Changing a nanobody against a Kribbella MGMT family protein

The target is an MGMT family protein from Kribbella.

Target sequence: MDREEYVEAVLVAVESIPAGRVATYGDIAEYVGQGGPRQVGAVMREYGGAVGWWRVIRASGIPADEVLDQQIQLLRGDGIRVTNGKVNLREVRWNPEEQL

Starting nanobody, numbered sequentially along the chain: QVQLQESGGGLVQAGGSLRLSCAVSGSTDKINMNDWYRQAPGKQRELVASLFKNGKGIYADSVKGRFTITRDNAKNTVYLQMNSLKPEDTAVYYCHALELFFSDEVTADQYWGQGTQVTVSS

This is the structural model for those sequences.
């Protein structure tokens, strides 16, 4: 897909993550079917502040220190359990196939 | 570079109200979130309120319904309206801002004010 279509696909995917679920950057790339985590990040760099950026997390489930308080507070507001600064991806990982 | 300067702190009676201001200067167009933290003596600094660029506010449970964070973009000023103040709200209040960076993760540059004292007498 062209760049404009790719940007839209990434942002739609991120906006589609329901409250109470999370995706990794790699998950978004797999859902879109093109690119990798860094290409998703490049889209988020330009537009991510306008979408549910807190629902896209590291594969480790641990927010970076600089955003820890804000991301944890936002995720807890979504109803996600955060223990010792970590999200358990096995509990809350978004599977878009289940919601078709 | 972003610089933050708080004002409006002081002494207030319990049940009273106070509005804190945070003047934001420098490269402000890249700020994604504005926040207020507070730190009481002998306690850890805690996030009190956050304001998204789109105007959505989020609050710590201890202040929800009493405090309101707002921003005047024309003045580059963030406010914390504090109502129904309690002695437990006594703290140094810090203005804070995040510039988000996205790669295969989200990180940020953080910007801090110097703090303003709020004292709530019983």
């Amino acid at each position: 897909m062209d760049r404009e279509e790719y940007v839209e696909a990434v942002l739609v995917a991120v906006e589609s993550i329901p409250a109470g679920r999370v995706a990794t950057y790699g998950d978004i790339a797999e859902y879109v079917g093109q690119g990798g985590p860094r290409q998703v990040g490049a889209v988020m760099r330009e537009y991510g502040g306008a979408v549910g950026w807190w629902r896209v997390i590291r594969a480790s489930g641990i927010p970076a220190d600089e955003v820890l308080d804000q991301q944890i507070q936002l995720l807890r507001g979504d109803g996600i359990r955060v223990t010792n600064g970590k999200v358990n991806l096995r509990e809350v990982r978004w599977n878009p196939e289940e919601q078709l | 570079q972003v610089q933050l300067q708080e004002s409006g702190g002081g002494l207030v009676q319990a049940g009273g109200s106070l509005r804190l201001s945070c003047a934001v200067s420098g490269s402000t167009d890249k700020i994604n979130m504005n926040d207020w933290y507070r730190q009481a003596p002998g306690k850890q600094r805690e996030l009190v309120a956050s304001l998204f660029k789109n105007g959505k506010g989020i609050y710590a449970d201890s202040v929800k319904g009493r405090f309101t964070i707002t921003r005047d973009n024309a003045k580059n000023t963030v406010y914390l309206q504090m109502n129904s103040l309690k002695p437990e709200d006594t703290a140094v209040y810090y203005c804070h801002a995040l510039e988000l960076f996205f790669s295969d993760e989200v990180t940020a540059d953080q910007y801090w004010g110097q703090g303003t004292q709020v004292t709530v007498s019983s």

Nothing here is measured in a lab: the structures are predictions, and each outcome reflects how a model scores the interface.

The first mutant carries D35W, in the nanobody's CDR1. The original aspartate rests against the target's Q70 and forms a hydrogen bond with it. This mutant scores far below its parent, the starting design. The model cannot place it reliably, probably because tryptophan is too bulky and cannot reproduce that bond.

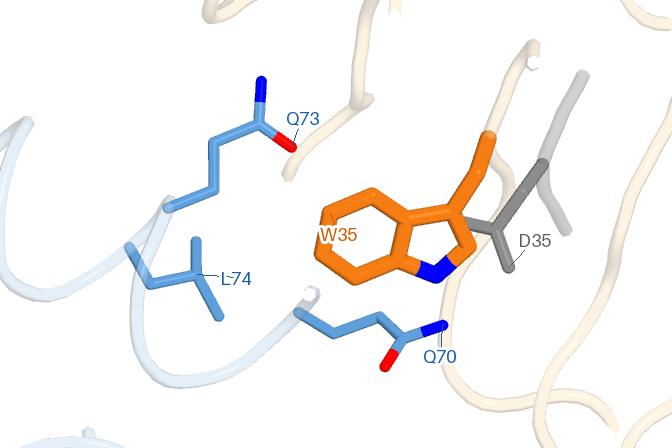
D35W near target Q70, Q73 and L74, with the old side chain in gray, the new one in orange and target residues in blue. Here and below, any dashes link polar atoms that lie close in one sampled model; only those that persist from model to model count as bonds in the text.

Next come I58K and S103G together. I58, in CDR2, lies against target Q73 and L74, while S103, in CDR3, shares a backbone hydrogen bond with target G41. The pair scores far below the parent, with no dependable binding position. Lysine may suit the partly hydrophobic patch poorly, or glycine may loosen the loop, but the effects cannot be separated.

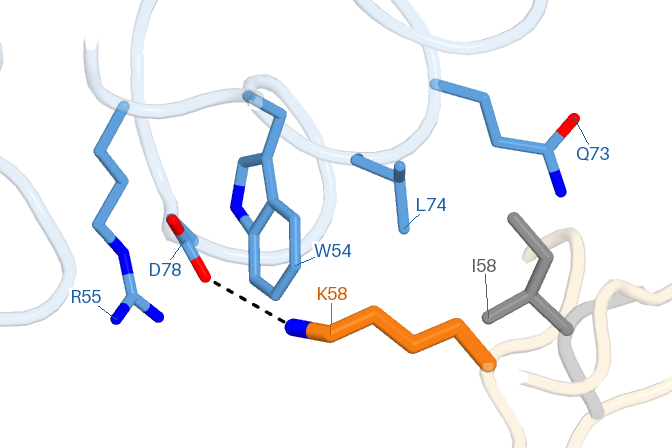
I58K beside target W54, Q73 and L74.

T107S removes a methyl group from a CDR3 residue that only grazes target A64, E66 and V67. It scores below the parent. Serine grazes the same three residues, so the contacts do not explain the drop.

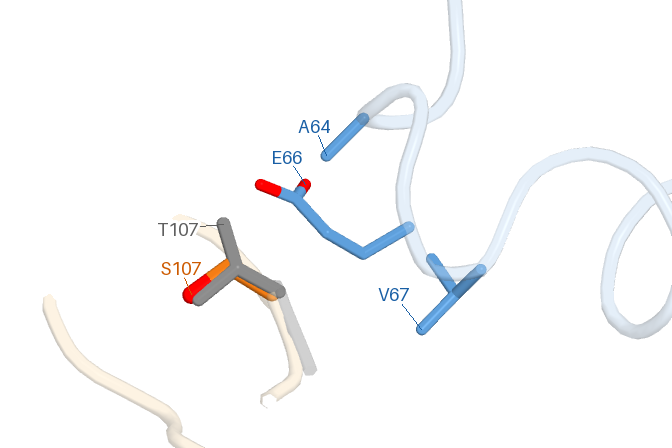
T107S beside target A64, E66 and V67.

I58V shortens the isoleucine that meets target Q73 and L74. The mutant scores above the parent and takes its place. Valine keeps both contacts, although the binder's Y59 loses its backbone hydrogen bond to target Q73. A smaller hydrophobic side chain may simply fit more easily here.

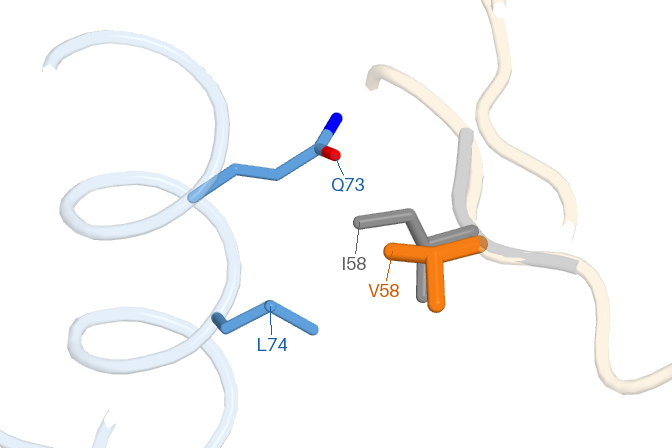
I58V with target Q73 and L74.

F102Y adds a hydroxyl to the CDR3 ring that sits among target M44, R45, G48 and W53. The result scores far below the parent, and the predicted complex becomes uncertain. One possibility is that the hydroxyl is pushed into a spot with no room or partner for it.

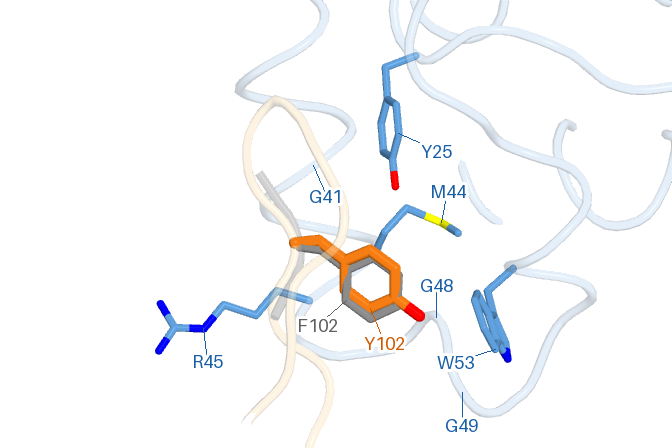
F102Y among target Y25, M44, R45, G48 and W53.

At the base of CDR3, L98M replaces a leucine that leans on target Q70. This scores below the parent. Methionine still reaches Q70, so the cause is unclear, though its more flexible chain may fill the space less snugly.

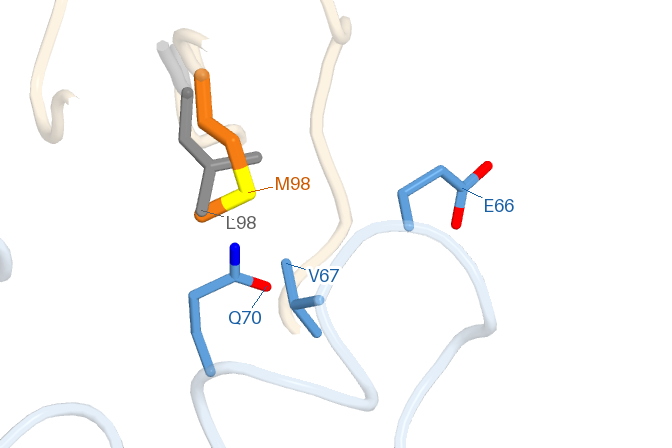
L98M near target E66, V67 and Q70.

T107S returns on the V58 parent, where the threonine sits against target A64. It scores below that parent. Serine only brushes target E66 and V67, and the binder's Q110 loses contact with E66, suggesting that the methyl group helps seat this stretch of loop.

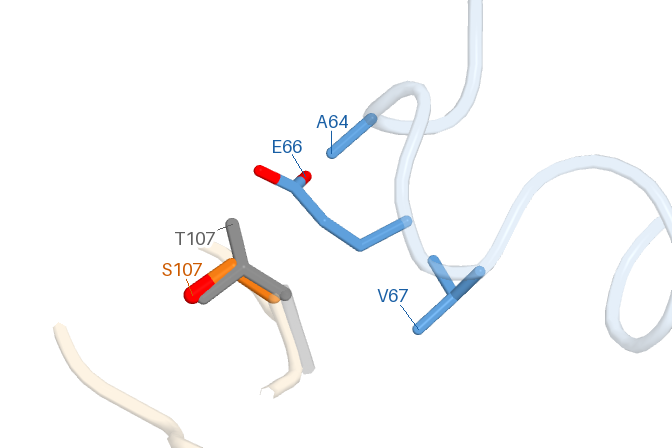
T107S and nearby target residues A64, E66 and V67.

The next mutant combines F102W and E105N. F102 contacts target M44, R45, G48 and W53, and E105 forms a salt bridge with target R58. It scores above the parent, and both changes are carried forward. W102 keeps those contacts, adds target G41 and Y25, and hydrogen bonds to Y25. N105 gives up the salt bridge but touches both R58 and Y25. The binder also gains hydrogen bonds from the V106 backbone to target Y25 and from T107 to target E66. A larger ring with a hydrogen bond donor and a loop gathered around Y25 plausibly outweigh the lost charge pair, though neither change can be credited alone.

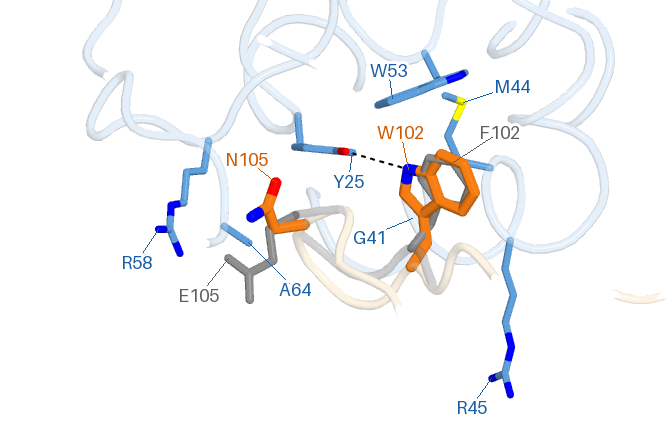
F102W and E105N with target Y25, M44, R45, W53 and R58.

F52L and L100I alter two hydrophobic contacts: F52, in CDR2, lies on target W54 and L74, and L100, in CDR3, on target W53. Together they score far below the parent. Both positions keep their partners, I100 adds target V67, and a few contacts appear elsewhere, but the binder's W102 and N105 both lose hold of target Y25. That disturbance in CDR3 is a likely cost.

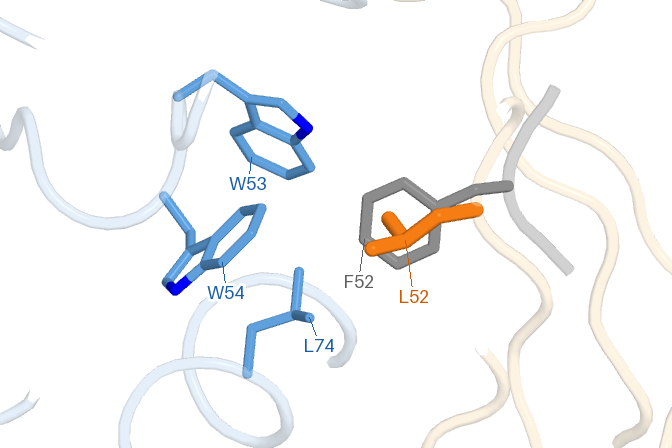
F52L beside target W53, W54 and L74.

T107S is now made in a parent whose threonine hydrogen bonds to target E66. The mutant scores below the parent. Serine keeps the bond, yet the binder's Q110 again parts from E66. Threonine's branched shape may matter for holding the loop, which would fit all three backgrounds.

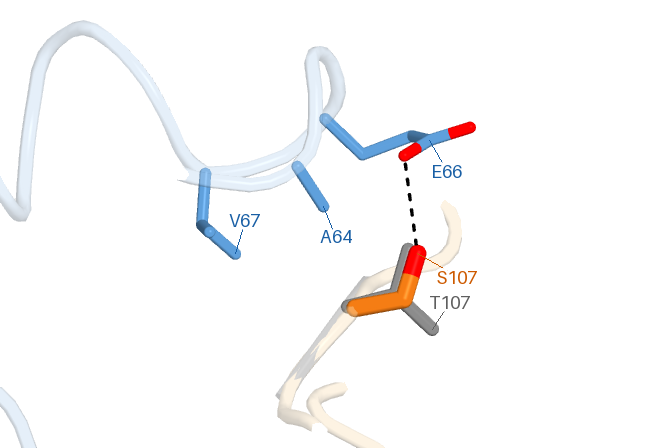
T107S next to target E66, with A64 and V67.

F52E puts an acid in place of the ring that covers target W54 and L74. It scores about level with the parent and is not kept. Glutamate touches the same pair, perhaps through its methylene groups. In the binder, M33 gains target L74, N105 trades packing for a hydrogen bond to target Y25, and Q110 loses target E66. An aromatic ring seems unnecessary at 52.

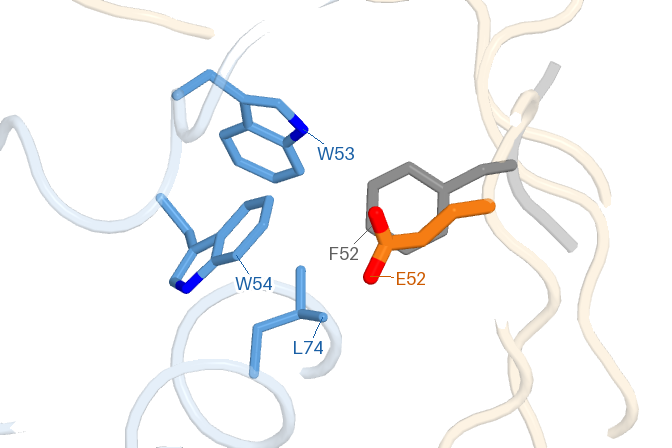
F52E with target W53, W54 and L74.

D35E lengthens the aspartate bonded to target Q70, while N105S shortens the asparagine lying against target Y25 and R58. This combination scores far below the parent and yields no trustworthy complex. The longer acid may overshoot Q70, but this mutant alone cannot assign the blame.

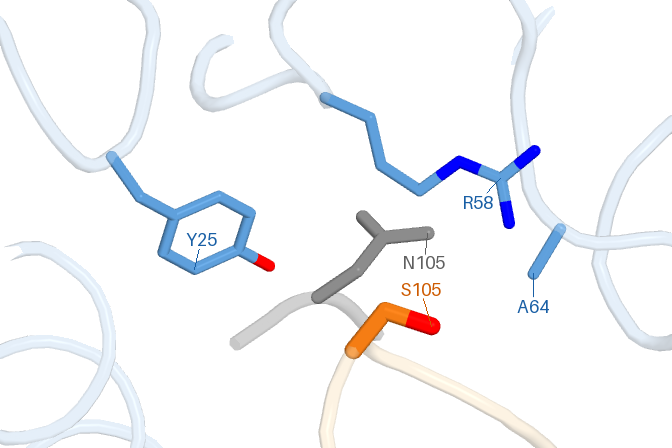
N105S near target Y25, R58 and A64.

S103K and N105V both fall in CDR3. In this parent S103 only skims target P37, R38, G41 and A42, and N105 contacts target Y25 and R58. The mutant scores far below the parent. Valine retains both partners, lysine finds no lasting contact, and the binder's D35 no longer nestles against target Q70. A positive charge near target R38 could be unfavorable, as could a branched, nonpolar residue at 105.

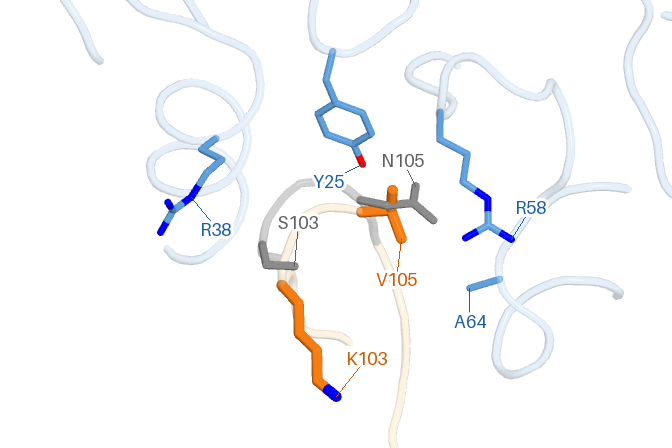
N105V and S103K with target Y25, R38, R58 and A64.

D35L swaps the hydrogen bond partner of target Q70 for a nonpolar residue of similar shape. It scores far below the parent. Leucine touches Q70 but cannot bond to it. The binder's Y37 also stops packing against target D69, and its T107 and Q110 lose their links to target E66. Position 35 appears to need polarity as well as small size.

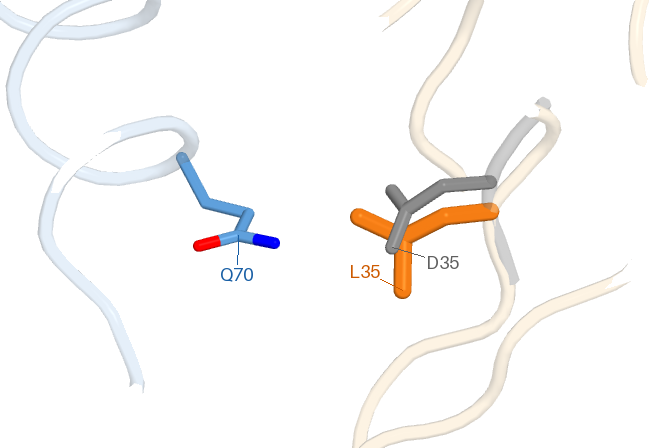
D35L beside target Q70.

F52L is next made on its own, replacing the ring on target W54 and L74. This mutant scores above the parent and becomes the new one. Leucine holds both contacts and the binder's M33 now reaches L74, although the T107 hydrogen bond and Q110 contact with target E66 disappear. The smaller side chain may let this patch close up more comfortably. The result also points to L100I as the damaging change in the earlier pair, at least alongside L52.

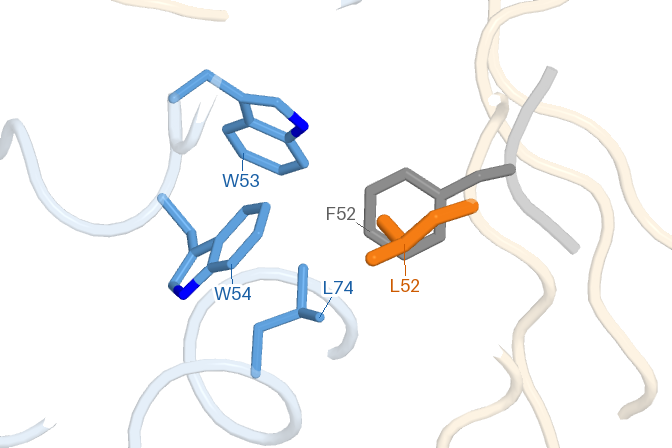
F52L and target residues W53, W54 and L74.

Y59E changes a CDR2 tyrosine in faint contact with target Q73, and N105S changes the asparagine on target Y25 and R58. The pair scores about the same as the parent, which stays. Both new residues keep the old contacts, and the binder's D104 picks up target P37. Serine thus seems tolerable at 105, making D35E the likelier cause of the earlier fall.

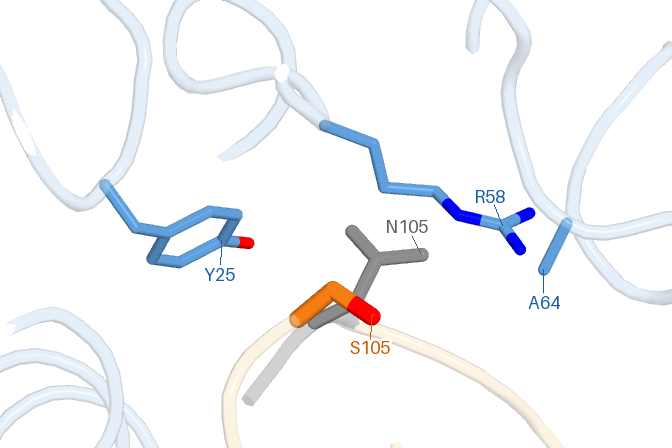
N105S beside target Y25, R58 and A64.

In CDR1, N32S replaces an asparagine that just reaches target G49. The mutant scores roughly even with the parent and is not carried forward. Serine makes no consistent contact, while the binder's T107 regains its hydrogen bond to target E66. Position 32 probably contributes little.

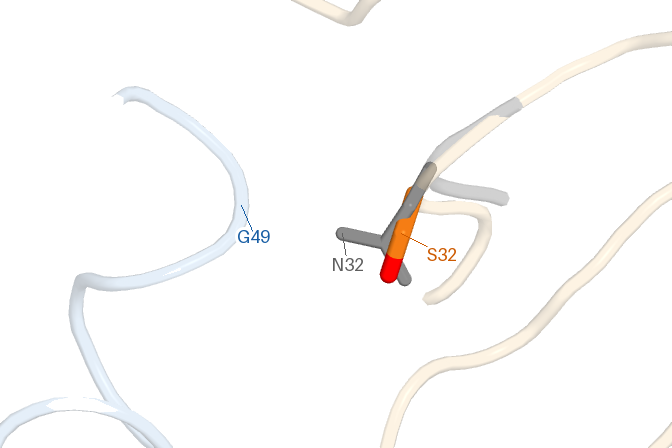
N32S near target G49.

L98P puts proline in place of the leucine resting on target Q70. It scores far below the parent. The nanobody shifts, and P98 meets target E66 and V67 instead. New contacts form with target G49 and Q73, but the binder loses M33's contact with target L74 and the hydrogen bonds from S50 to target Q73 and W102 to target Y25. Proline likely distorts the base of CDR3, and neither it nor methionine reproduces leucine's shape.

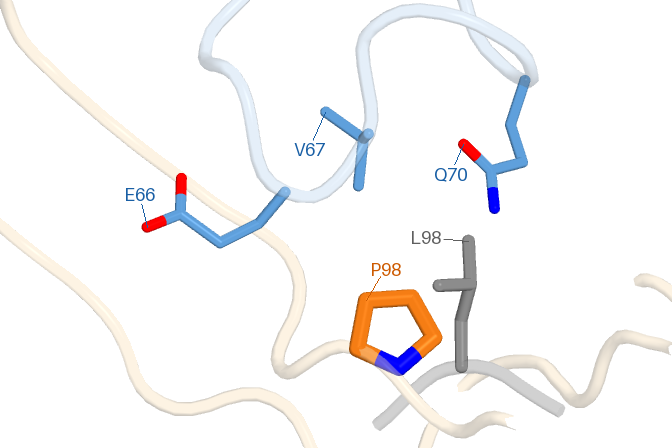
L98P with target E66, V67 and Q70.

L52F and L98M replace the leucine on target W54 and L74 and the one on target Q70. The mutant scores below the parent. Those contacts persist, and the binder's M98 and V106 both reach target V67, but its M33 loses target L74. Both changes probably contribute, since leucine came out ahead at each position in single comparisons.

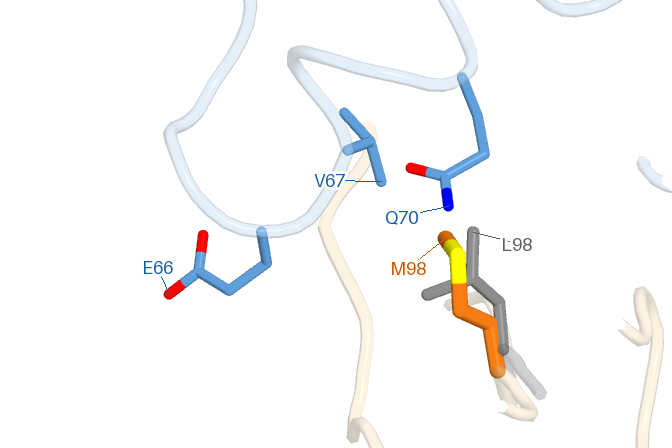
L98M beside target E66, V67 and Q70.

The best design overall carries F52L, I58V, F102W and E105N. It scores far above the starting nanobody, and its interface is predicted with confidence.

Final sequence: QVQLQESGGGLVQAGGSLRLSCAVSGSTDKINMNDWYRQAPGKQRELVASLLKNGKGVYADSVKGRFTITRDNAKNTVYLQMNSLKPEDTAVYYCHALELFWSDNVTADQYWGQGTQVTVSS

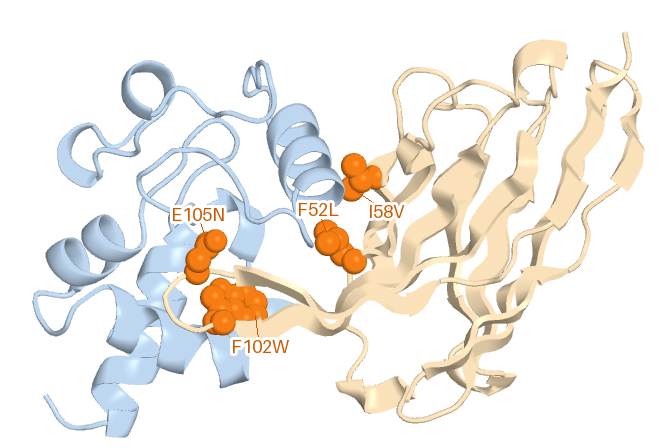
The whole final complex, with the target in pale blue, the binder in pale orange and the side chains changed from the start as orange spheres.

Against this target, the predictions favor a short polar side chain facing target Q70. The binder's D35 supplies it, backed by framework Y37, which hydrogen bonds to target D69 and Q70, and by packing from M33, L47 and L98. Nearby, modest hydrophobic residues do best: leucine at binder position 52 against target W54 and L74, and valine at 58 against target Q73, which also bonds to the binder's S50.

In CDR3, the predictions favor leucine at 100 on target W53, threonine at 107, and tryptophan at 102 paired with a small, neutral polar residue at 105, so that the loop engages target Y25. With that pairing, the salt bridge to target R58 is dispensable. They disfavor bulky or nonpolar residues at binder position 35, methionine or proline at 98, tyrosine at 102 and serine at 107. Glutamate at 35 and isoleucine at 100 are probably best avoided too, while lysine at 58, glycine or lysine at 103 and valine at 105 are suspect only from paired changes.